Mutating an antibody against an Mga helix-turn-helix protein

The target is an Mga helix-turn-helix domain-containing protein from Bacillota, possibly a single domain of it. Its sequence is: MQAQNFMRVEEVAQELGISKSHAYKVIHKLNAELREKGYLTISGRVNRNFFMEKFCYGKTGKED

The site combines a helical surface with loops near the N-terminus and farther along the chain. The binder is an antibody Fv that starts as: VH: QVQLVESGGVVVQPGGSLRLSCAASGFTFSDYHMHWVRQAPGKGLEWVSLILDGDNIKHYSDSVKGRFTISRDNSKNSLYLQMNSLRTEDTALYYCAKESDSDSSSITLDAWGQGTLVTVSS VL: QSVLTQPPSASGTPGQRVTISCSGSSANIGRYYVNWYQHLPGTAPKLLIYSASSRPSGVPDRFSGSKSGTSASLAISGLQSEDEADYYCAAIYNSDTYVFGGGTKLTVL

Predicted starting complex, target first:
Amino acid sequence: MQAQNFMRVEEVAQELGISKSHAYKVIHKLNAELREKGYLTISGRVNRNFFMEKFCYGKTGKED
Amino acid sequence: QVQLVESGGVVVQPGGSLRLSCAASGFTFSDYHMHWVRQAPGKGLEWVSLILDGDNIKHYSDSVKGRFTISRDNSKNSLYLQMNSLRTEDTALYYCAKESDSDSSSITLDAWGQGTLVTVSS
Amino acid sequence: QSVLTQPPSASGTPGQRVTISCSGSSANIGRYYVNWYQHLPGTAPKLLIYSASSRPSGVPDRFSGSKSGTSASLAISGLQSEDEADYYCAAIYNSDTYVFGGGTKLTVL
Repeated sequence: MQAQNFMRVEEVAQELGISKSHAYKVIHKLNAELREKGYLTISGRVNRNFFMEKFCYGKTGKED
Repeated sequence: QVQLVESGGVVVQPGGSLRLSCAASGFTFSDYHMHWVRQAPGKGLEWVSLILDGDNIKHYSDSVKGRFTISRDNSKNSLYLQMNSLRTEDTALYYCAKESDSDSSSITLDAWGQGTLVTVSS
Repeated sequence: QSVLTQPPSASGTPGQRVTISCSGSSANIGRYYVNWYQHLPGTAPKLLIYSASSRPSGVPDRFSGSKSGTSASLAISGLQSEDEADYYCAAIYNSDTYVFGGGTKLTVL
């Protein structure tokens, strides 16, 4: 299946190397920003493209 | 076999309090979001509340917000609904429901209990 | 009234095809998938259709779902007496909550 439009907390935790509890806090913060921009969200999940843009493994999207 | 068994439904007076329980088995309870749904006599299904699987993020319908609190104890495979300031319109059969993890773009309630009856009456 | 609007009743005879509609808005069906639930009196509700058109294991293929714009439809072909039940559509509402339609009582004549 093409990657789903939303990431569940387990995928977020794995991508960031953090606990499920911390991943939920990350998801909550990102969804608050998306709601301010007028995008639809689903509680406990995050839009995949937005997540990747924010956490696009810094060494691949921006050279430091 | 997924099984959800609700309990705690009784007759209570308006303004009273009651705590419902739901015992879960046949799946890894801590991996799934859980819901309460109710049906008043002669009415349709009404979604009441959800709780996510591990962060205690909770959401409520407007009809119960501020009066009901959903909670869970993953070590006991149990879901709870604390109902305060009960009103006659809260009279209903209360169902516990499990959310599927197979569809990330929707809320899908793929297993339900048989319900526990709450009657709010003088 | 319900955010998701269903006809309060529907009927058919055995062998017929019956369609139950669900009308919503851009706040729910227009943006999120719709699910369908069957509720036989005296039993627990049962998931019938998820993601607009998918059937869980154990649901006969004579049940089908579709979605167009802000509306969804459940079709039951080859109607049988055991299909007599209440049917509910449901969808996410405003990101954080869930709503059911008002329900449709299906009578098999």

All structures and binding outcomes here are predictions from modelled complexes, not measurements. Binder residues carry H: or L: for the heavy or light chain, and unprefixed residues belong to the target. Numbering is sequential along each chain.

Initially, CDR-H2 meets the target's helical Lys20 and Tyr24, along with Ser43. CDR-H3 reaches Gln4, Phe6, Arg8 and Arg45, and the light chain covers the loop from Leu40 to Ser43. Each mutant is made from, and compared with, the current lead, the best design so far.

The first mutant changes H:aspartate 53 to lysine in CDR-H2, and the predicted verdict is worse binding. The aspartate forms a salt bridge with Lys20 and a hydrogen bond to Tyr24. The mutant cannot be placed reliably, but a positive side chain probably replaces attraction to Lys20 with repulsion.

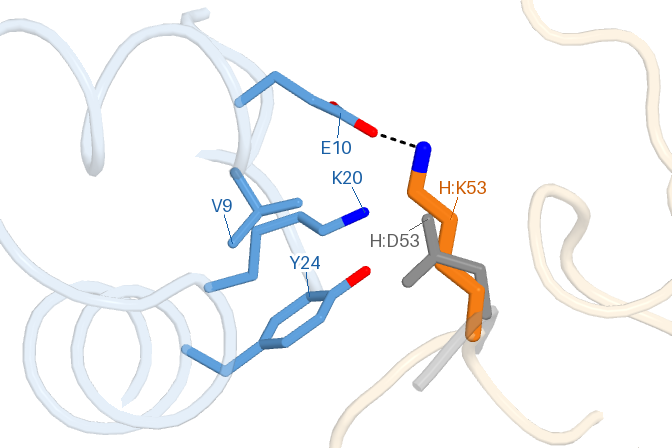
H:aspartate 53 to lysine, with the old side chain gray, the new one orange, and target Val9, Glu10, Lys20 and Tyr24 blue. Here and below, any dashes link polar atoms that lie close in one sampled model; a bond that most other predictions lack is treated as absent in the text.

With H:serine 30 to alanine in CDR-H1, predicted binding is roughly preserved. Either residue only grazes Lys20, so the hydroxyl seems dispensable. A salt bridge appears elsewhere, between H:Glu99 and Arg8, without a clear benefit, and the lead keeps its serine.

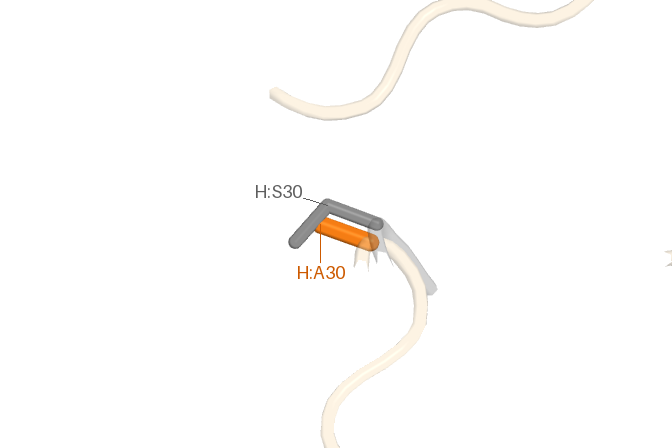
H:serine 30 to alanine, with no target residue near enough to draw.

Now take L:tyrosine 32 to aspartate in CDR-L1: it is expected to bind worse. The tyrosine rests against Leu40 and Ile42 and hydrogen bonds to the Thr41 backbone. The new contacts are uncertain, though a short, charged side chain seems a poor cover for this hydrophobic patch.

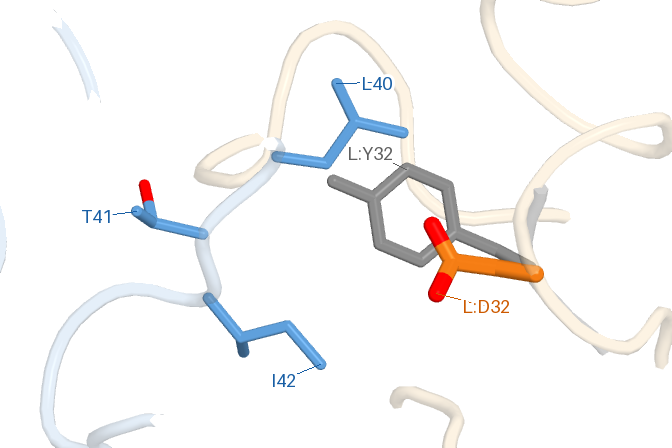
L:tyrosine 32 to aspartate, laid onto the earlier design's pose beside target Leu40, Thr41 and Ile42.

Pairing L:tyrosine 32 to glycine with L:isoleucine 92 to glutamine gives looser predicted binding than the current lead. Both original side chains touch Ile42, the isoleucine from CDR-L3. No dependable geometry emerges. Lost hydrophobic contact is a plausible cause, but we cannot apportion it between the mutations.

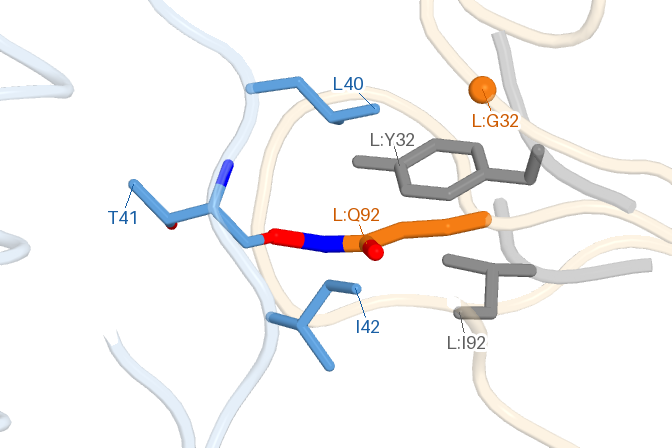
L:tyrosine 32 to glycine and L:isoleucine 92 to glutamine, with target Leu40, Thr41 and Ile42.

For L:isoleucine 92 to valine alone, the computed verdict is weaker binding. Valine remains hydrophobic and branched but is a carbon smaller. Its placement is unresolved; it may simply fall short of Ile42, a reminder that even conservative substitutions can disturb a close fit.

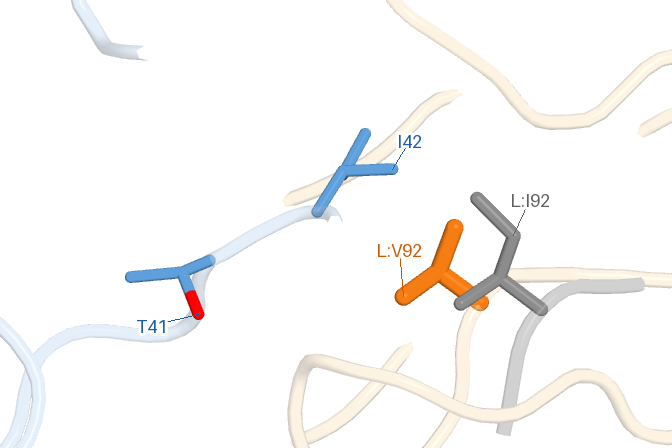
L:isoleucine 92 to valine, near target Thr41 and Ile42.

Binding under H:aspartate 53 to methionine is predicted to be impaired. Methionine cannot reproduce the salt bridge to Lys20 and is a poor hydrogen bond partner for Tyr24. Although the bound arrangement is unclear, this suggests that losing the carboxylate is costly even without reversing the charge.

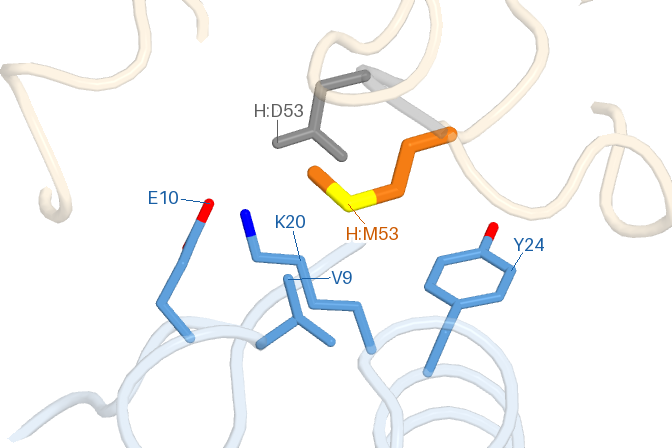
H:aspartate 53 to methionine, near target Glu10, Lys20 and Tyr24.

Consider L:serine 95 to threonine in CDR-L3: it is modelled to bind worse. The serine nestles against Thr41, hydrogen bonding to its side chain and backbone, while its own backbone pairs with that of Ser43. Threonine's position is uncertain, but its extra methyl group may crowd this network despite the retained hydroxyl.

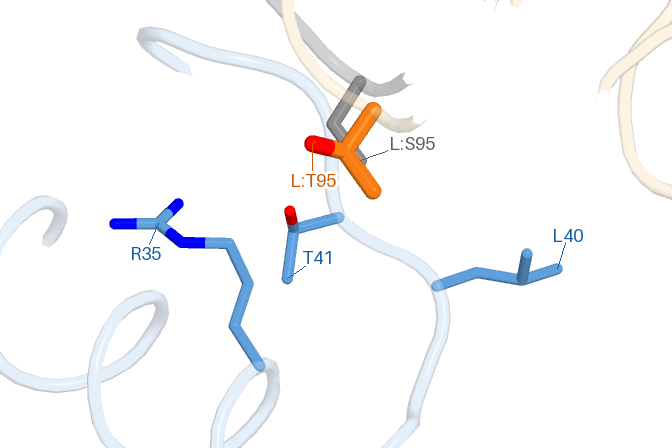
L:serine 95 to threonine, beside target Arg35, Leu40 and Thr41.

Changing L:serine 95 to tyrosine is predicted to loosen binding relative to the current lead. There is no trustworthy structure to inspect. Tyrosine carries its hydroxyl at the end of a bulky ring, probably too far out to recover serine's hydrogen bonds with Thr41.

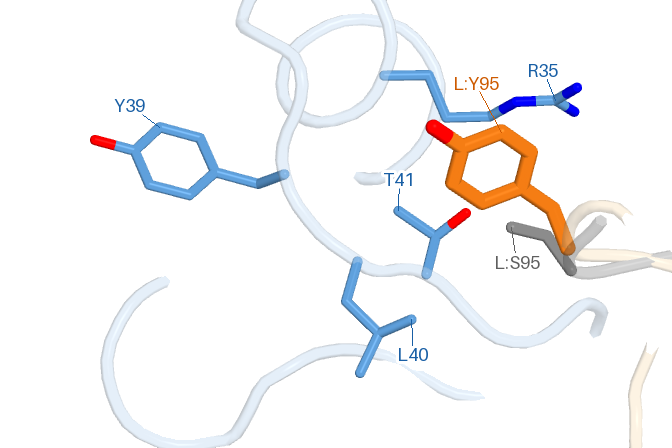
L:serine 95 to tyrosine, beside target Arg35, Tyr39, Leu40 and Thr41.

The predicted verdict on H:leucine 52 to tryptophan in CDR-H2 is much worse binding. Leucine lies against Tyr24. An indole can pack well with an aromatic ring given enough room, but this mutant finds no convincing fit, so the space may be too small.

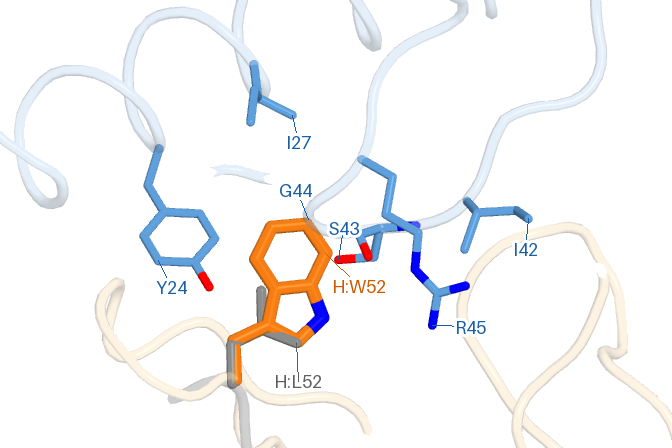
H:leucine 52 to tryptophan, laid onto the earlier design's pose near target Tyr24, Ile27 and Ile42 through Arg45.

With H:serine 105 to asparagine in CDR-H3, predicted binding is improved. Serine only brushes Phe6, Ile42 and Arg45. Asparagine hydrogen bonds to the backbone of Ala3 and Asn5 and leans on Gln4. Its longer amide apparently suits the exposed peptide groups of this loop, outweighing the loss of a hydrogen bond from H:Ser104 to Gln4. This mutant becomes the current lead.

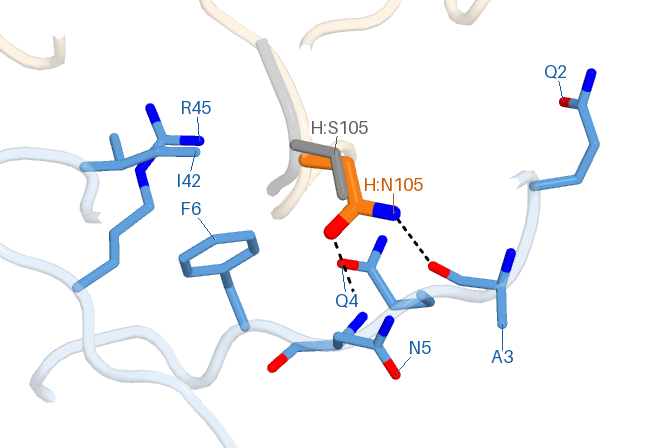
H:serine 105 to asparagine, with target Gln2 through Phe6, Ile42 and Arg45.

Now take H:aspartate 53 to tyrosine: it is expected to bind far worse. In the current lead the aspartate sits near the like-charged Glu10, yet still pairs with Lys20 and both touches and hydrogen bonds to Tyr24. The tyrosine cannot be positioned with confidence. Any relief of repulsion is presumably outweighed by the lost salt bridge and added bulk.

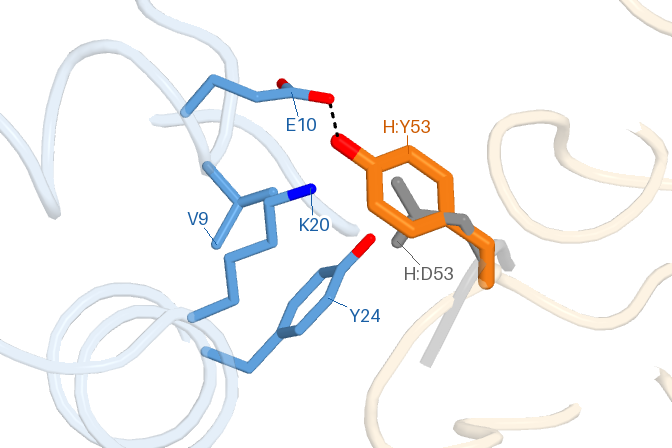
H:aspartate 53 to tyrosine, near target Glu10, Lys20 and Tyr24.

Changing H:asparagine 105 to lysine gives far looser computed binding than the current lead. The amide that holds the Ala3 and Asn5 backbone is gone, and replacement contacts remain unresolved. A long, flexible cation probably cannot match that geometry, and nearby Arg45 may repel it.

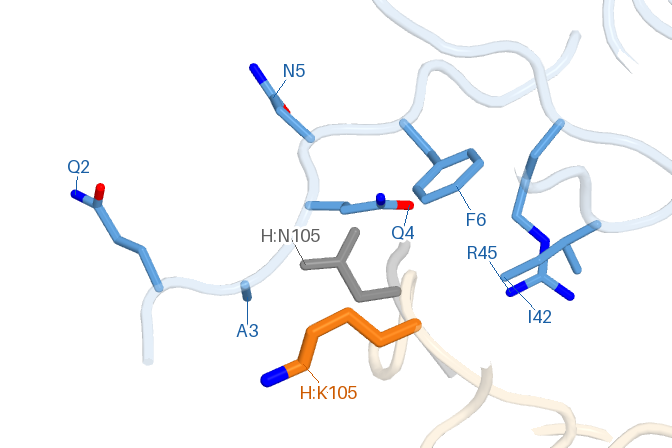
H:asparagine 105 to lysine, with target Gln2 through Phe6, Ile42 and Arg45.

For H:asparagine 105 to valine, the verdict is a large predicted loss of binding. Valine is closer to asparagine in size, but its side chain cannot hydrogen bond to the target backbone. Lacking a reliable model, we can only infer that this position needs suitable polarity as well as reach.

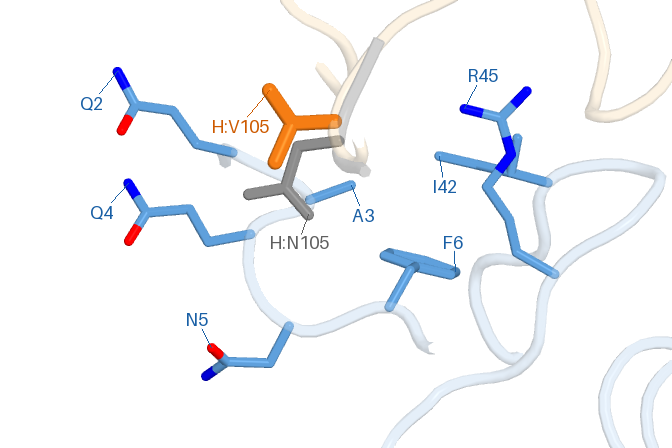
H:asparagine 105 to valine, with target Gln2 through Phe6, Ile42 and Arg45.

Binding under H:leucine 52 to asparagine is predicted to stay about the same. Packing against Tyr24 gives way to a hydrogen bond with that residue, apparently an even trade. Together with the tryptophan result, this suggests that size matters more here than polarity. The lead retains leucine.

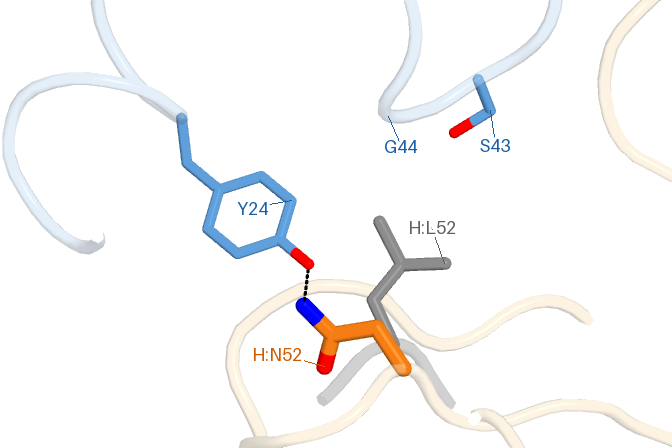
H:leucine 52 to asparagine, near target Tyr24, Ser43 and Gly44.

Consider H:aspartate 55 to serine together with L:isoleucine 92 to arginine: the pair is modelled to bind far worse. In the current lead, H:Asp55 of CDR-H2 hydrogen bonds to Ser21, and L:Ile92 contacts Ile42. The mutant's interface is undetermined. A charge against Ile42 looks unfavorable, but either mutation could contribute.

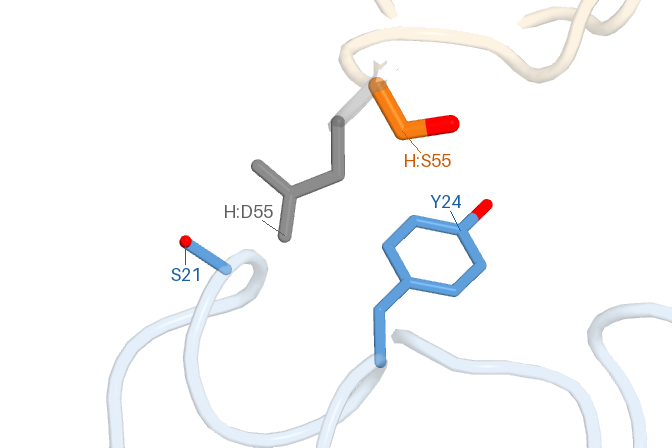
H:aspartate 55 to serine, laid onto the earlier design's pose beside target Ser21 and Tyr24.

Combining H:isoleucine 57 to arginine with H:serine 106 to arginine gives much looser predicted binding. H:Ile57 in CDR-H2 presses against Tyr24, while H:Ser106 in CDR-H3 uses its backbone to hydrogen bond with Arg45. No credible arrangement is found. Large cations may sit badly on a surface already bearing lysines and arginines, though their separate effects are unknown.

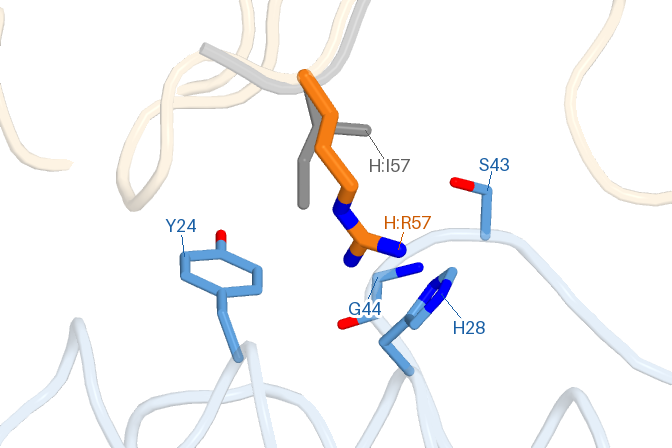
H:isoleucine 57 to arginine, laid onto the earlier design's pose near target Tyr24, His28, Ser43 and Gly44.

For H:serine 102 to leucine in CDR-H3 with L:alanine 52 to serine in CDR-L2, the predicted verdict is improved binding. Neither position makes persistent contact with the target before or after, so the contacts do not explain the gain, and neither mutation can be credited alone. Both pass into the current lead.

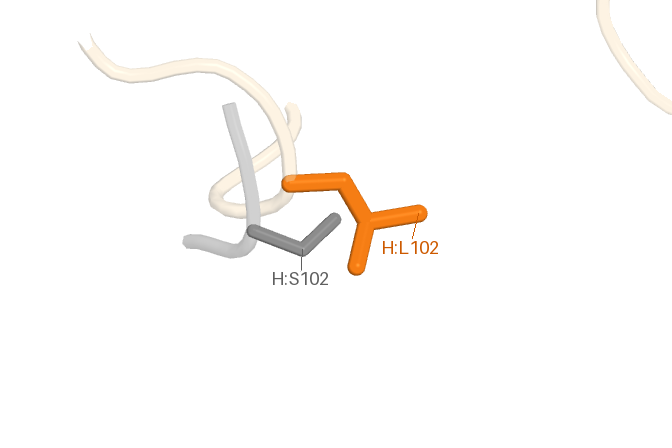
H:serine 102 to leucine, with no target residue near enough to draw.

With L:arginine 31 to phenylalanine in CDR-L1, predicted binding is improved. In the current lead, arginine hydrogen bonds to the Gly38 backbone. Phenylalanine instead settles against Met1, Gln2, Ala3 and Leu40, and its backbone hydrogen bonds with that of Ala3. Elsewhere, L:Asp96 gains a salt bridge to Arg35. The ring plausibly suits the nonpolar surface where the target's N-terminus meets Leu40, and the mutation is kept.

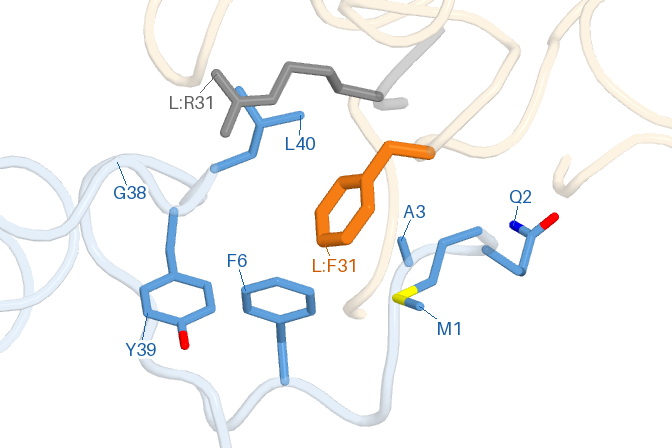
L:arginine 31 to phenylalanine, with target Met1, Gln2, Ala3, Gly38 and Leu40.

The best design overall therefore carries H:Leu102, H:Asn105, L:Phe31 and L:Ser52. It is predicted to bind far better than the starting antibody, with a confidently modelled interface. Its sequence is: VH: QVQLVESGGVVVQPGGSLRLSCAASGFTFSDYHMHWVRQAPGKGLEWVSLILDGDNIKHYSDSVKGRFTISRDNSKNSLYLQMNSLRTEDTALYYCAKESDLDSNSITLDAWGQGTLVTVSS VL: QSVLTQPPSASGTPGQRVTISCSGSSANIGFYYVNWYQHLPGTAPKLLIYSSSSRPSGVPDRFSGSKSGTSASLAISGLQSEDEADYYCAAIYNSDTYVFGGGTKLTVL

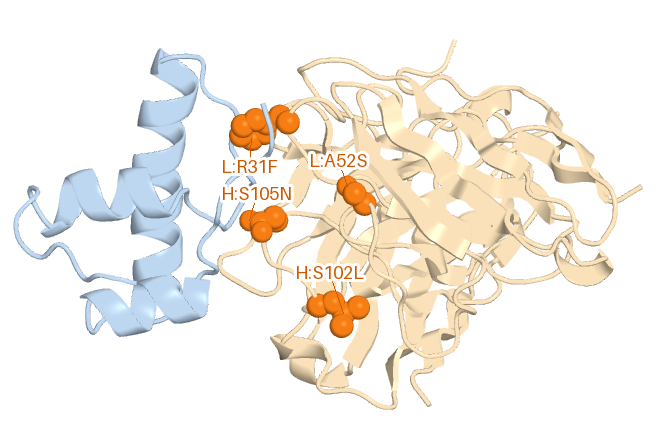
The whole final complex, with the target pale blue, the binder pale orange, and side chains that differ from the start as orange spheres.

What does this target want from a binder? On its helical surface, the predictions favor a carboxylate at H:53 facing Lys20 and Tyr24, and a medium-sized residue, leucine or asparagine, at H:52. H:Ile57 and H:Asp55 also flank Tyr24 in the final model, the latter reaching Ser21 and Lys25, although neither is tested alone.

Along the loop from Leu40 to Arg45, the predictions favor aromatic L:Tyr32 and hydrophobic L:Ile92 over Ile42, with the small hydroxyl side chain of L:Ser95 against Thr41. H:His59 engages Ser43, while H:Glu99 and the CDR-H3 backbone hold Arg45. At the N-terminus they favor an aromatic ring at L:31 and an amide at H:105, which in the final model touches Gln4 and hydrogen bonds to the Phe6 backbone.

The predictions argue against removing the negative charge at H:53, adding bulk at H:52 or L:95, trimming the hydrophobic cover of Ile42, and replacing the H:105 amide with a long cation or a nonpolar side chain.